The target is the DUF2283 domain-containing protein of Faecalibaculum rodentium.

Target sequence: MLSIKNPKIDYDSTYDVLYVRLNDSTNVYGDEEPDNLVFFRDLDTDEFVGITIMDYLHMLKTGDSRLSSVPANIDLSAINKSLNLRA

Starting minibinder: MSKELKKLLKEIARELNKEYGPNAEAWAYKEDGKYMLRAEKGRLHPLSKKEFSDKIKEMWKRFNRVAEELAKQ

Modelled complex:
């Protein structure tokens, strides 16, 4: 299992969007499935490189099951602590 | 998503990076059984179709045509 060493995490509190990128790759494409979860992959390798989650805090507070689709190598609990976000 | 749609999405994403820089992103989503395309020039610059080049607009139309045909199946 690959560990994430230096993910880039941005949270837009105005629109409630969480951005997580696992590396500095900018050559990516996305597939939004389920709704609100956009999975980004490298254009050349198809390796997973990050996720964008729309309505993130709302989903966290309501226990939205879509959050279970987030890959295990993204530690949402650690991200929530670093951003001071509570369910 | 079909191989054909993924190939078109990848072509669009690559062209966006060439024309608008490394933060331009494209992704697909599904609405009422049909794949739709969304693209951004960057997180601080929401999309406007008016701002995209004719090349990107043509690639977008091609994606939509294929997605529409697949939704009829």

All structures and changes in binding described here are computational predictions, not experimental observations.

## Design 1: E25F

The starting binder is the first parent, the best design so far, and it is replaced only when another outperforms it. Its E25, on strand 1, forms a salt bridge with target R21 and rests against V28 and F40. With E25F, computed binding goes down sharply. Phenylalanine keeps only the F40 contact, suggesting that a ring cannot make up for the lost charge pair and packing.

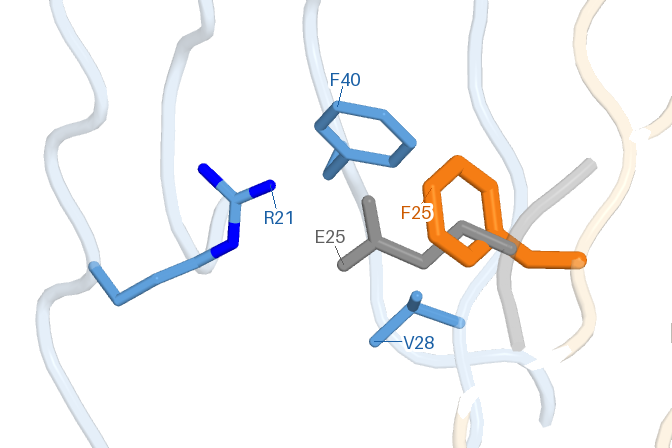
E25F, with the old side chain in gray, the new one in orange, and target R21, V28 and F40 in blue. Throughout, dashed lines are the polar contacts of just the one model drawn; the text goes by what most predictions agree on, which may be fewer bonds.

## Design 2: K10A + W27F

In binder helix 1, K10 lies against target Y29 and L43, hydrogen-bonds to the L43 backbone and pairs with D46. On strand 1, W27 covers target G30, V38 and F40 and hydrogen-bonds to E32. The modelled interaction gets weaker when both are replaced. The binder shifts, its A10 only grazes the target, and its F27 lacks the hydrogen bond and the F40 contact. Either substitution could be responsible, since each removes polar bonding as well as bulk.

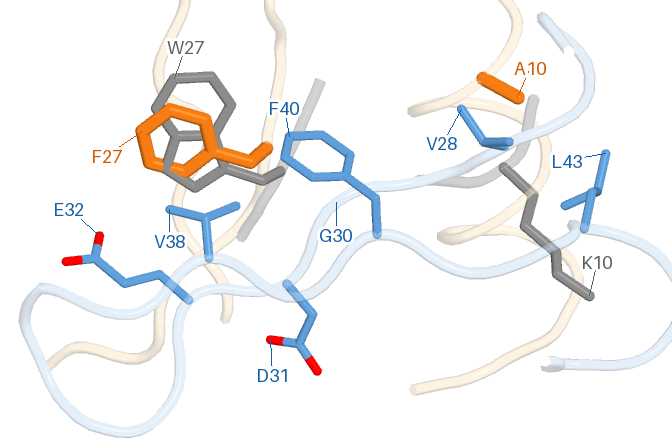
K10A + W27F among target V28, G30, E32, V38, F40 and L43.

## Design 3: W60S

W60, in binder helix 2, has no lasting contact with the target. Serine here sends computed binding far down. It makes no contact either, so the interface does not explain the loss; the tryptophan may support the binder's own fold.

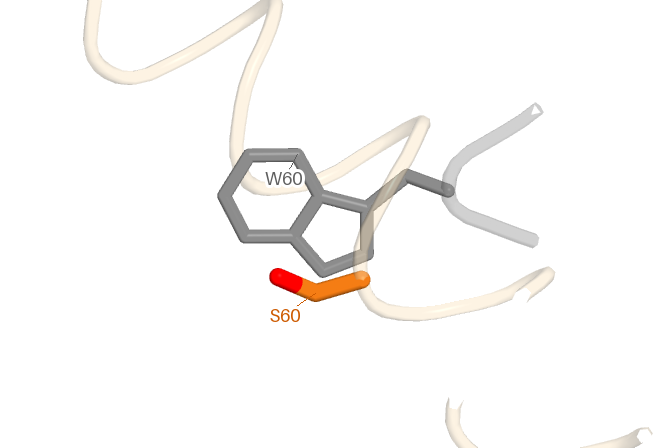
W60S, with no target residue near enough to draw.

## Design 4: K50A

K50, in a binder loop, has no lasting contact with the target. With alanine, computed binding goes up, and this design becomes the parent. A50 also stays clear of the target, while binder N17 gains a hydrogen bond to target N27. The effect is presumably indirect.

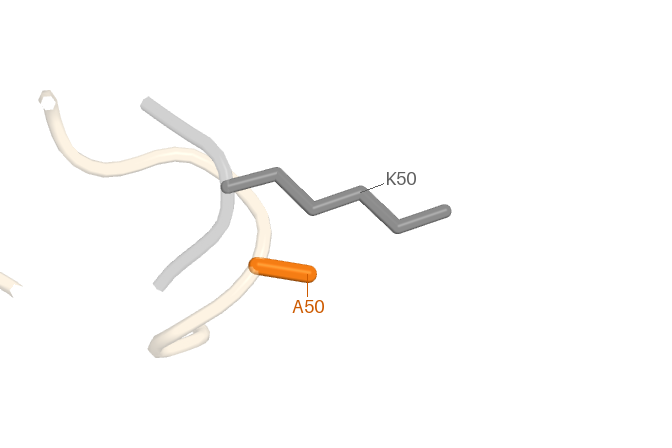
K50A, with no target residue near enough to draw.

## Design 5: N17G + W27E

Binder N17, in helix 1, makes that hydrogen bond to target N27, while binder W27 donates one to target E32. Replacing both makes the modelled interaction weaker. Both bonds disappear, although the glutamate still meets target G30, V38 and F40. An acid near target E32 may be repelled, and glycine may loosen the helix, but the two effects cannot be separated.

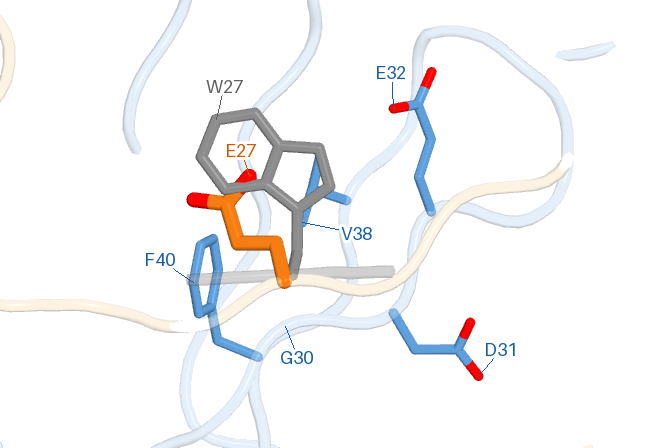
W27E beside target G30, D31, E32, V38 and F40.

## Design 6: A26G

Binder A26, on strand 1, pairs with target G30 through a backbone hydrogen bond. Computed binding goes down on removing its methyl group. The pairing survives, but binder N17 loses its bond to target N27, and binder R43 its salt bridge to target D10. Glycine's flexibility probably makes the strand a less stable support.

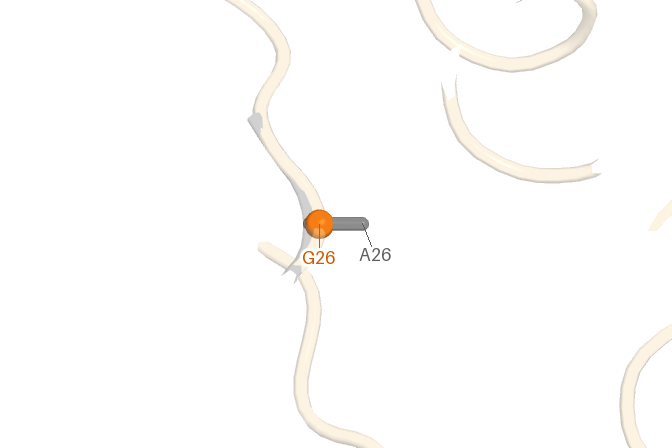
A26G, shown without target residues.

## Design 7: R43M

From a binder loop, R43 forms a salt bridge with target D10, meets Y19 through packing and a backbone hydrogen bond, and sits near the like charge of R21. The modelled interaction gets weaker with methionine. The new side chain touches target D10 and Y19 but cannot pair charges. The salt bridge seems worth more than any relief from repulsion.

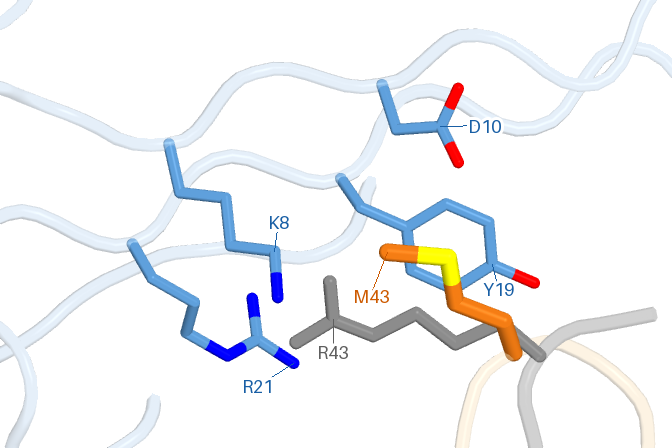
R43M with target K8, D10, Y19 and R21.

## Design 8: R14M + A26L

Binder R14, in helix 1, leans on target L43 and pairs with D44; binder A26 bonds to the backbone of target G30. Together, the substitutions bring computed binding down. Methionine loses the salt bridge and only brushes L43, while leucine keeps the backbone bond and adds no packing. The missing arginine is a plausible cause, though it is not tested alone.

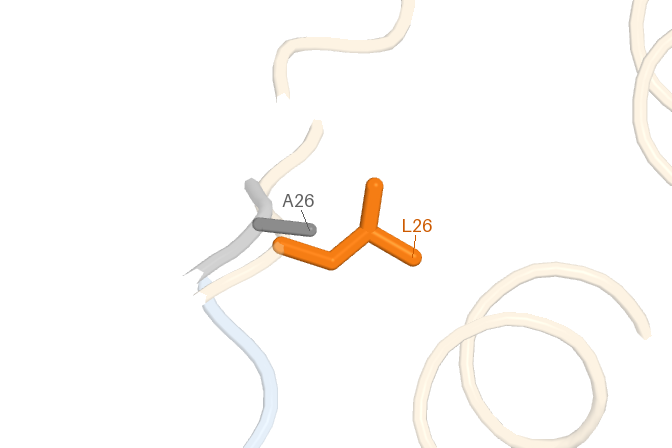
A26L, with no target residue within drawing range.

## Design 9: P46W

Binder P46, in a loop, rests against target Y15. Computed binding stays about the same with tryptophan, and the parent is retained. The large ring finds no lasting partner, which suggests that the proline's contact contributes little.

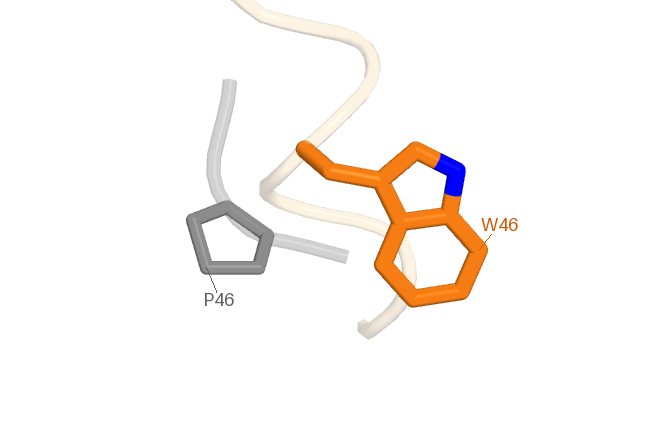
P46W, with the old binder overlaid on the new pose and no target residue drawn.

## Design 10: P22G + A28T

The binder's loop residue P22 touches target T26, and its A28, on strand 1, forms backbone hydrogen bonds with target G30 and E32. This pair of substitutions leaves the modelled interaction weaker. Threonine preserves both bonds, but glycine scarcely reaches T26, and binder E25 leaves target V28. A looser loop or a poorly accommodated branched side chain could each account for the result.

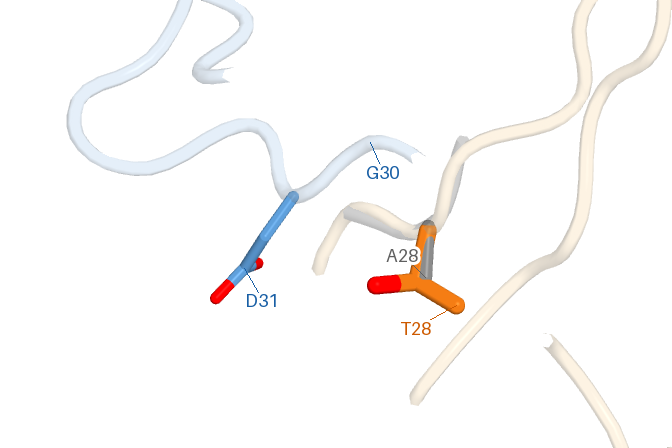
A28T next to target G30 and D31.

## Design 11: A28F + Y29W

Binder A28 pairs with the target backbone, and its neighbour, binder Y29, lies against target E32. When both are enlarged, computed binding goes down steeply. The binder can no longer be placed reliably, so no new contacts can be assigned. Crowding along the paired strands is one possible explanation.

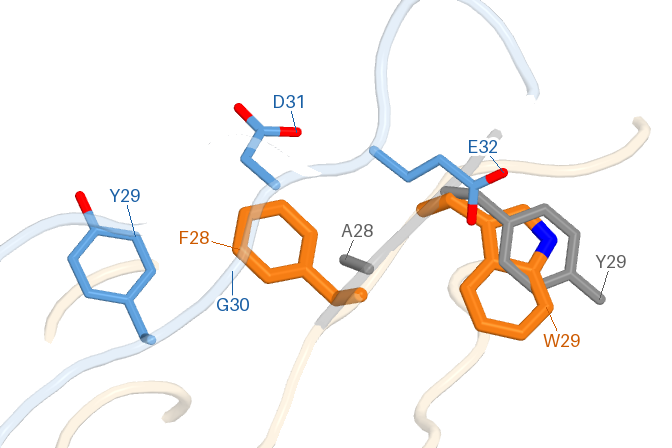
A28F + Y29W with target Y29, G30, D31 and E32.

## Design 12: K6I + L44R

Binder K6, in helix 1, contacts target Y29, while the binder's loop residue L44 skims target D12 and Y15. The modelled interaction is essentially unchanged, and neither substitution is kept. Isoleucine maintains the Y29 contact; arginine settles against D12 and Y15 and forms a salt bridge with D12. The cost of taking these charges out of water may offset their attraction.

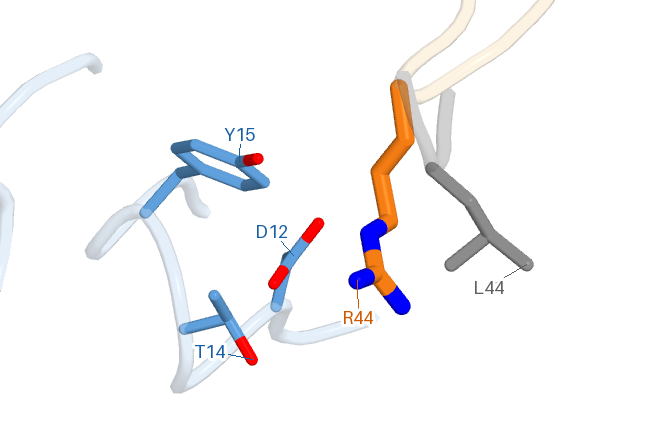
L44R near target D12, T14 and Y15.

## Design 13: N17K + H45V

Binder N17 hydrogen-bonds to target N27, whereas H45, in a binder loop, has no persistent target contact. The modelled interaction gets stronger, and both substitutions join K50A in the new parent. Lysine hydrogen-bonds to the backbone of target T26 and lies along N27 and L43; valine makes no lasting contact. Elsewhere, binder M1, R14 and L44 gain contacts as A13 and P22 lose theirs. Lysine's longer reach is an attractive explanation, but a contribution from H45V cannot be excluded.

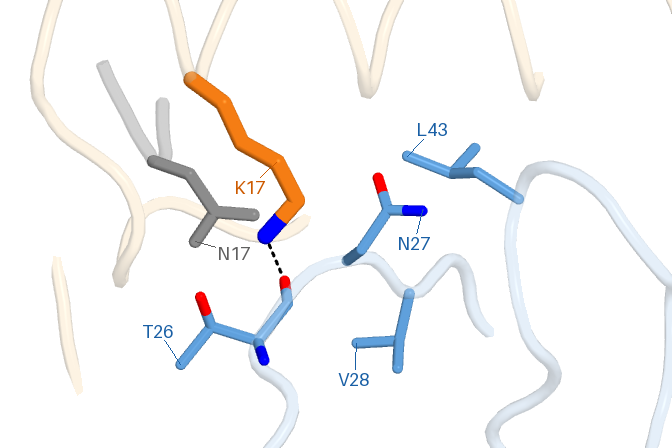
N17K with target T26, N27, V28 and L43.

## Design 14: L44F

In this parent, binder L44 sits against target D12 and Y15. Phenylalanine takes computed binding down. The ring keeps both partners and adds target V17 and Y19, so the contacts alone do not explain the decline. A rigid ring may fit this loop less comfortably than leucine or flexible arginine.

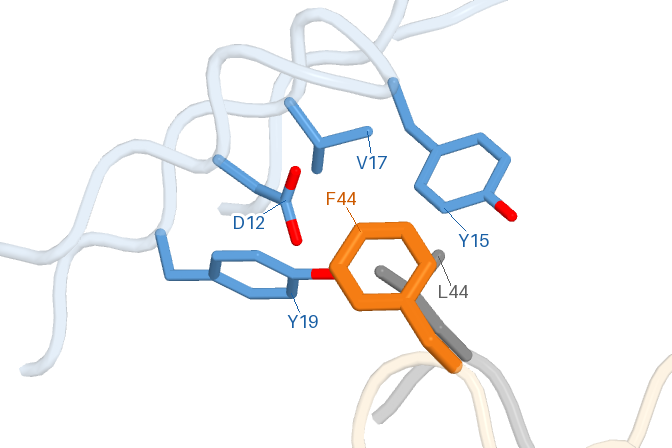
L44F among target D12, Y15, V17 and Y19.

## Design 15: A26V

Binder A26 meets target G30 only through its backbone. With valine, computed binding holds roughly level, so alanine stays. The backbone bond persists, and binder A13 regains contact with target L43. Valine is well suited to strands and appears to be tolerated, although its side chain gains no target partner.

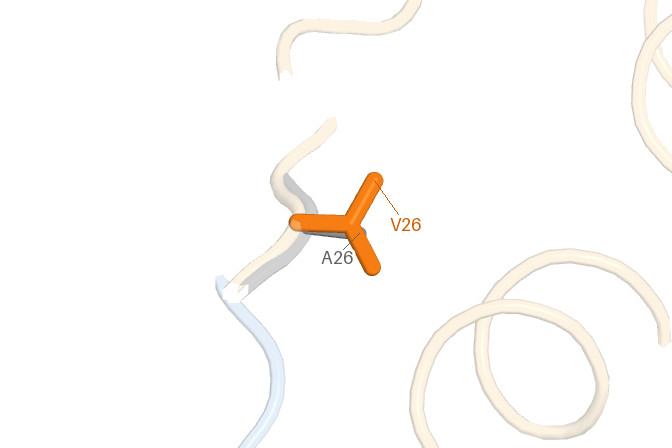
A26V, shown without target residues.

## Design 16: A26F + R43M

Binder A26 supplies the backbone bond to target G30, and binder R43 engages target D10 and Y19. The modelled interaction gets much weaker when both change. Phenylalanine keeps the bond and reaches target Y29, but binder K6 loses that tyrosine and binder R14 loses target L43. Methionine retains Y19 without the D10 salt bridge. R43M alone costs less in an earlier parent, so the ring may add to the damage by disturbing helix 1.

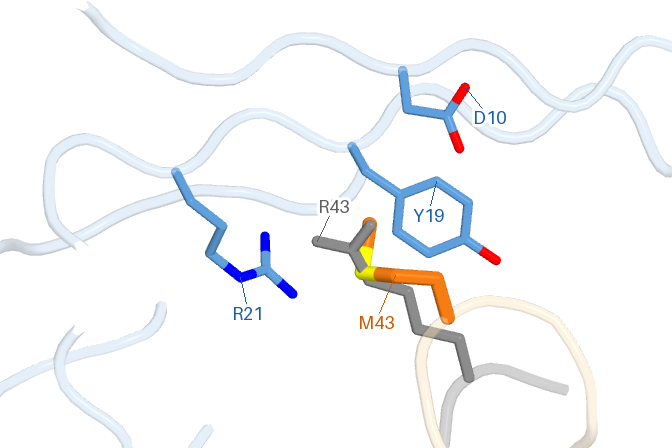
R43M beside target D10, Y19 and R21.

## Design 17: A28Y + K30H

On binder strand 1, A28 bonds to the backbones of target G30 and E32, and binder K30 lightly touches target E32 and D35. Computed binding goes down by a wide margin. Tyrosine packs and hydrogen-bonds with target D31, and histidine does the same with target E33, but the backbone bond from position 28 to G30 is lost. The new side-chain contacts probably come at the expense of strand pairing.

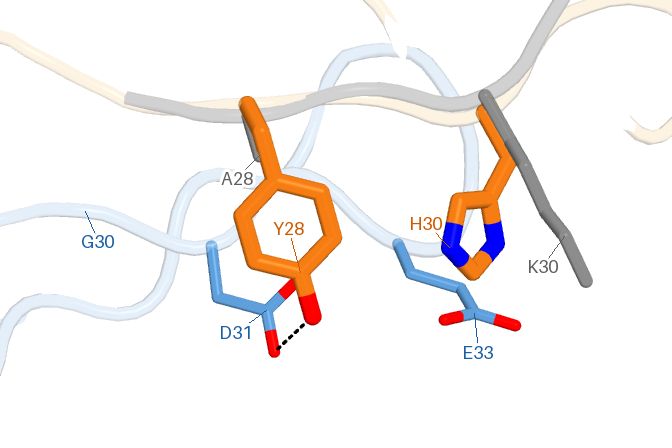
A28Y + K30H with target G30, D31 and E33.

## What the target asks of a binder

The best design overall is design 13, which carries N17K + H45V + K50A and has a confidently predicted interface, with computed binding above that of the start.

Final sequence: MSKELKKLLKEIARELKKEYGPNAEAWAYKEDGKYMLRAEKGRLVPLSKAEFSDKIKEMWKRFNRVAEELAKQ

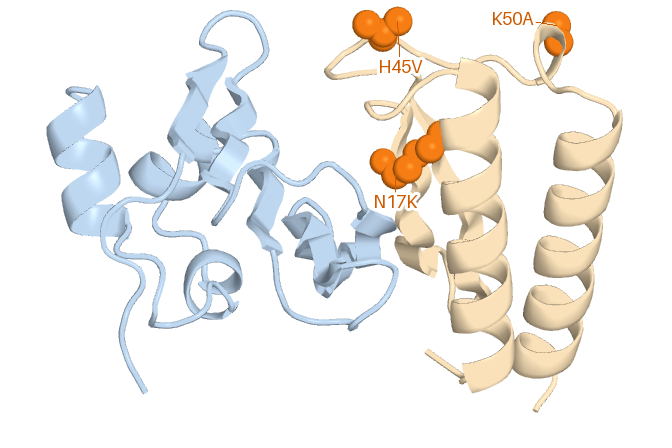
The final complex, with the target in pale blue, the binder in pale orange and the side chains that differ from the start as orange spheres.

The predictions favor a binder strand paired with target G30 and E32 through the backbones of positions 26 and 28. Alanine or valine suits position 26, whereas glycine does not. Alanine is the safest choice at 28: every larger residue tried fares worse, aromatics especially, though always alongside a second substitution. Nearby, the favored residues are glutamate at 25, against target V28 and F40, and tryptophan at 27, which combines packing with a hydrogen bond to target E32.

Around this strand, the predictions favor long, positively charged side chains. Binder K10, R14 and R43 pair with target D46, D44 and D10 respectively, while also lying against target L43 or Y19, and binder K17 reaches the backbone of target T26. Leucine is preferred to phenylalanine at binder position 44. Away from the interface, binder W60 and A50 are worth keeping. The changes to avoid are those that crowd or loosen the paired strand, or that trade an established salt bridge for nonpolar bulk.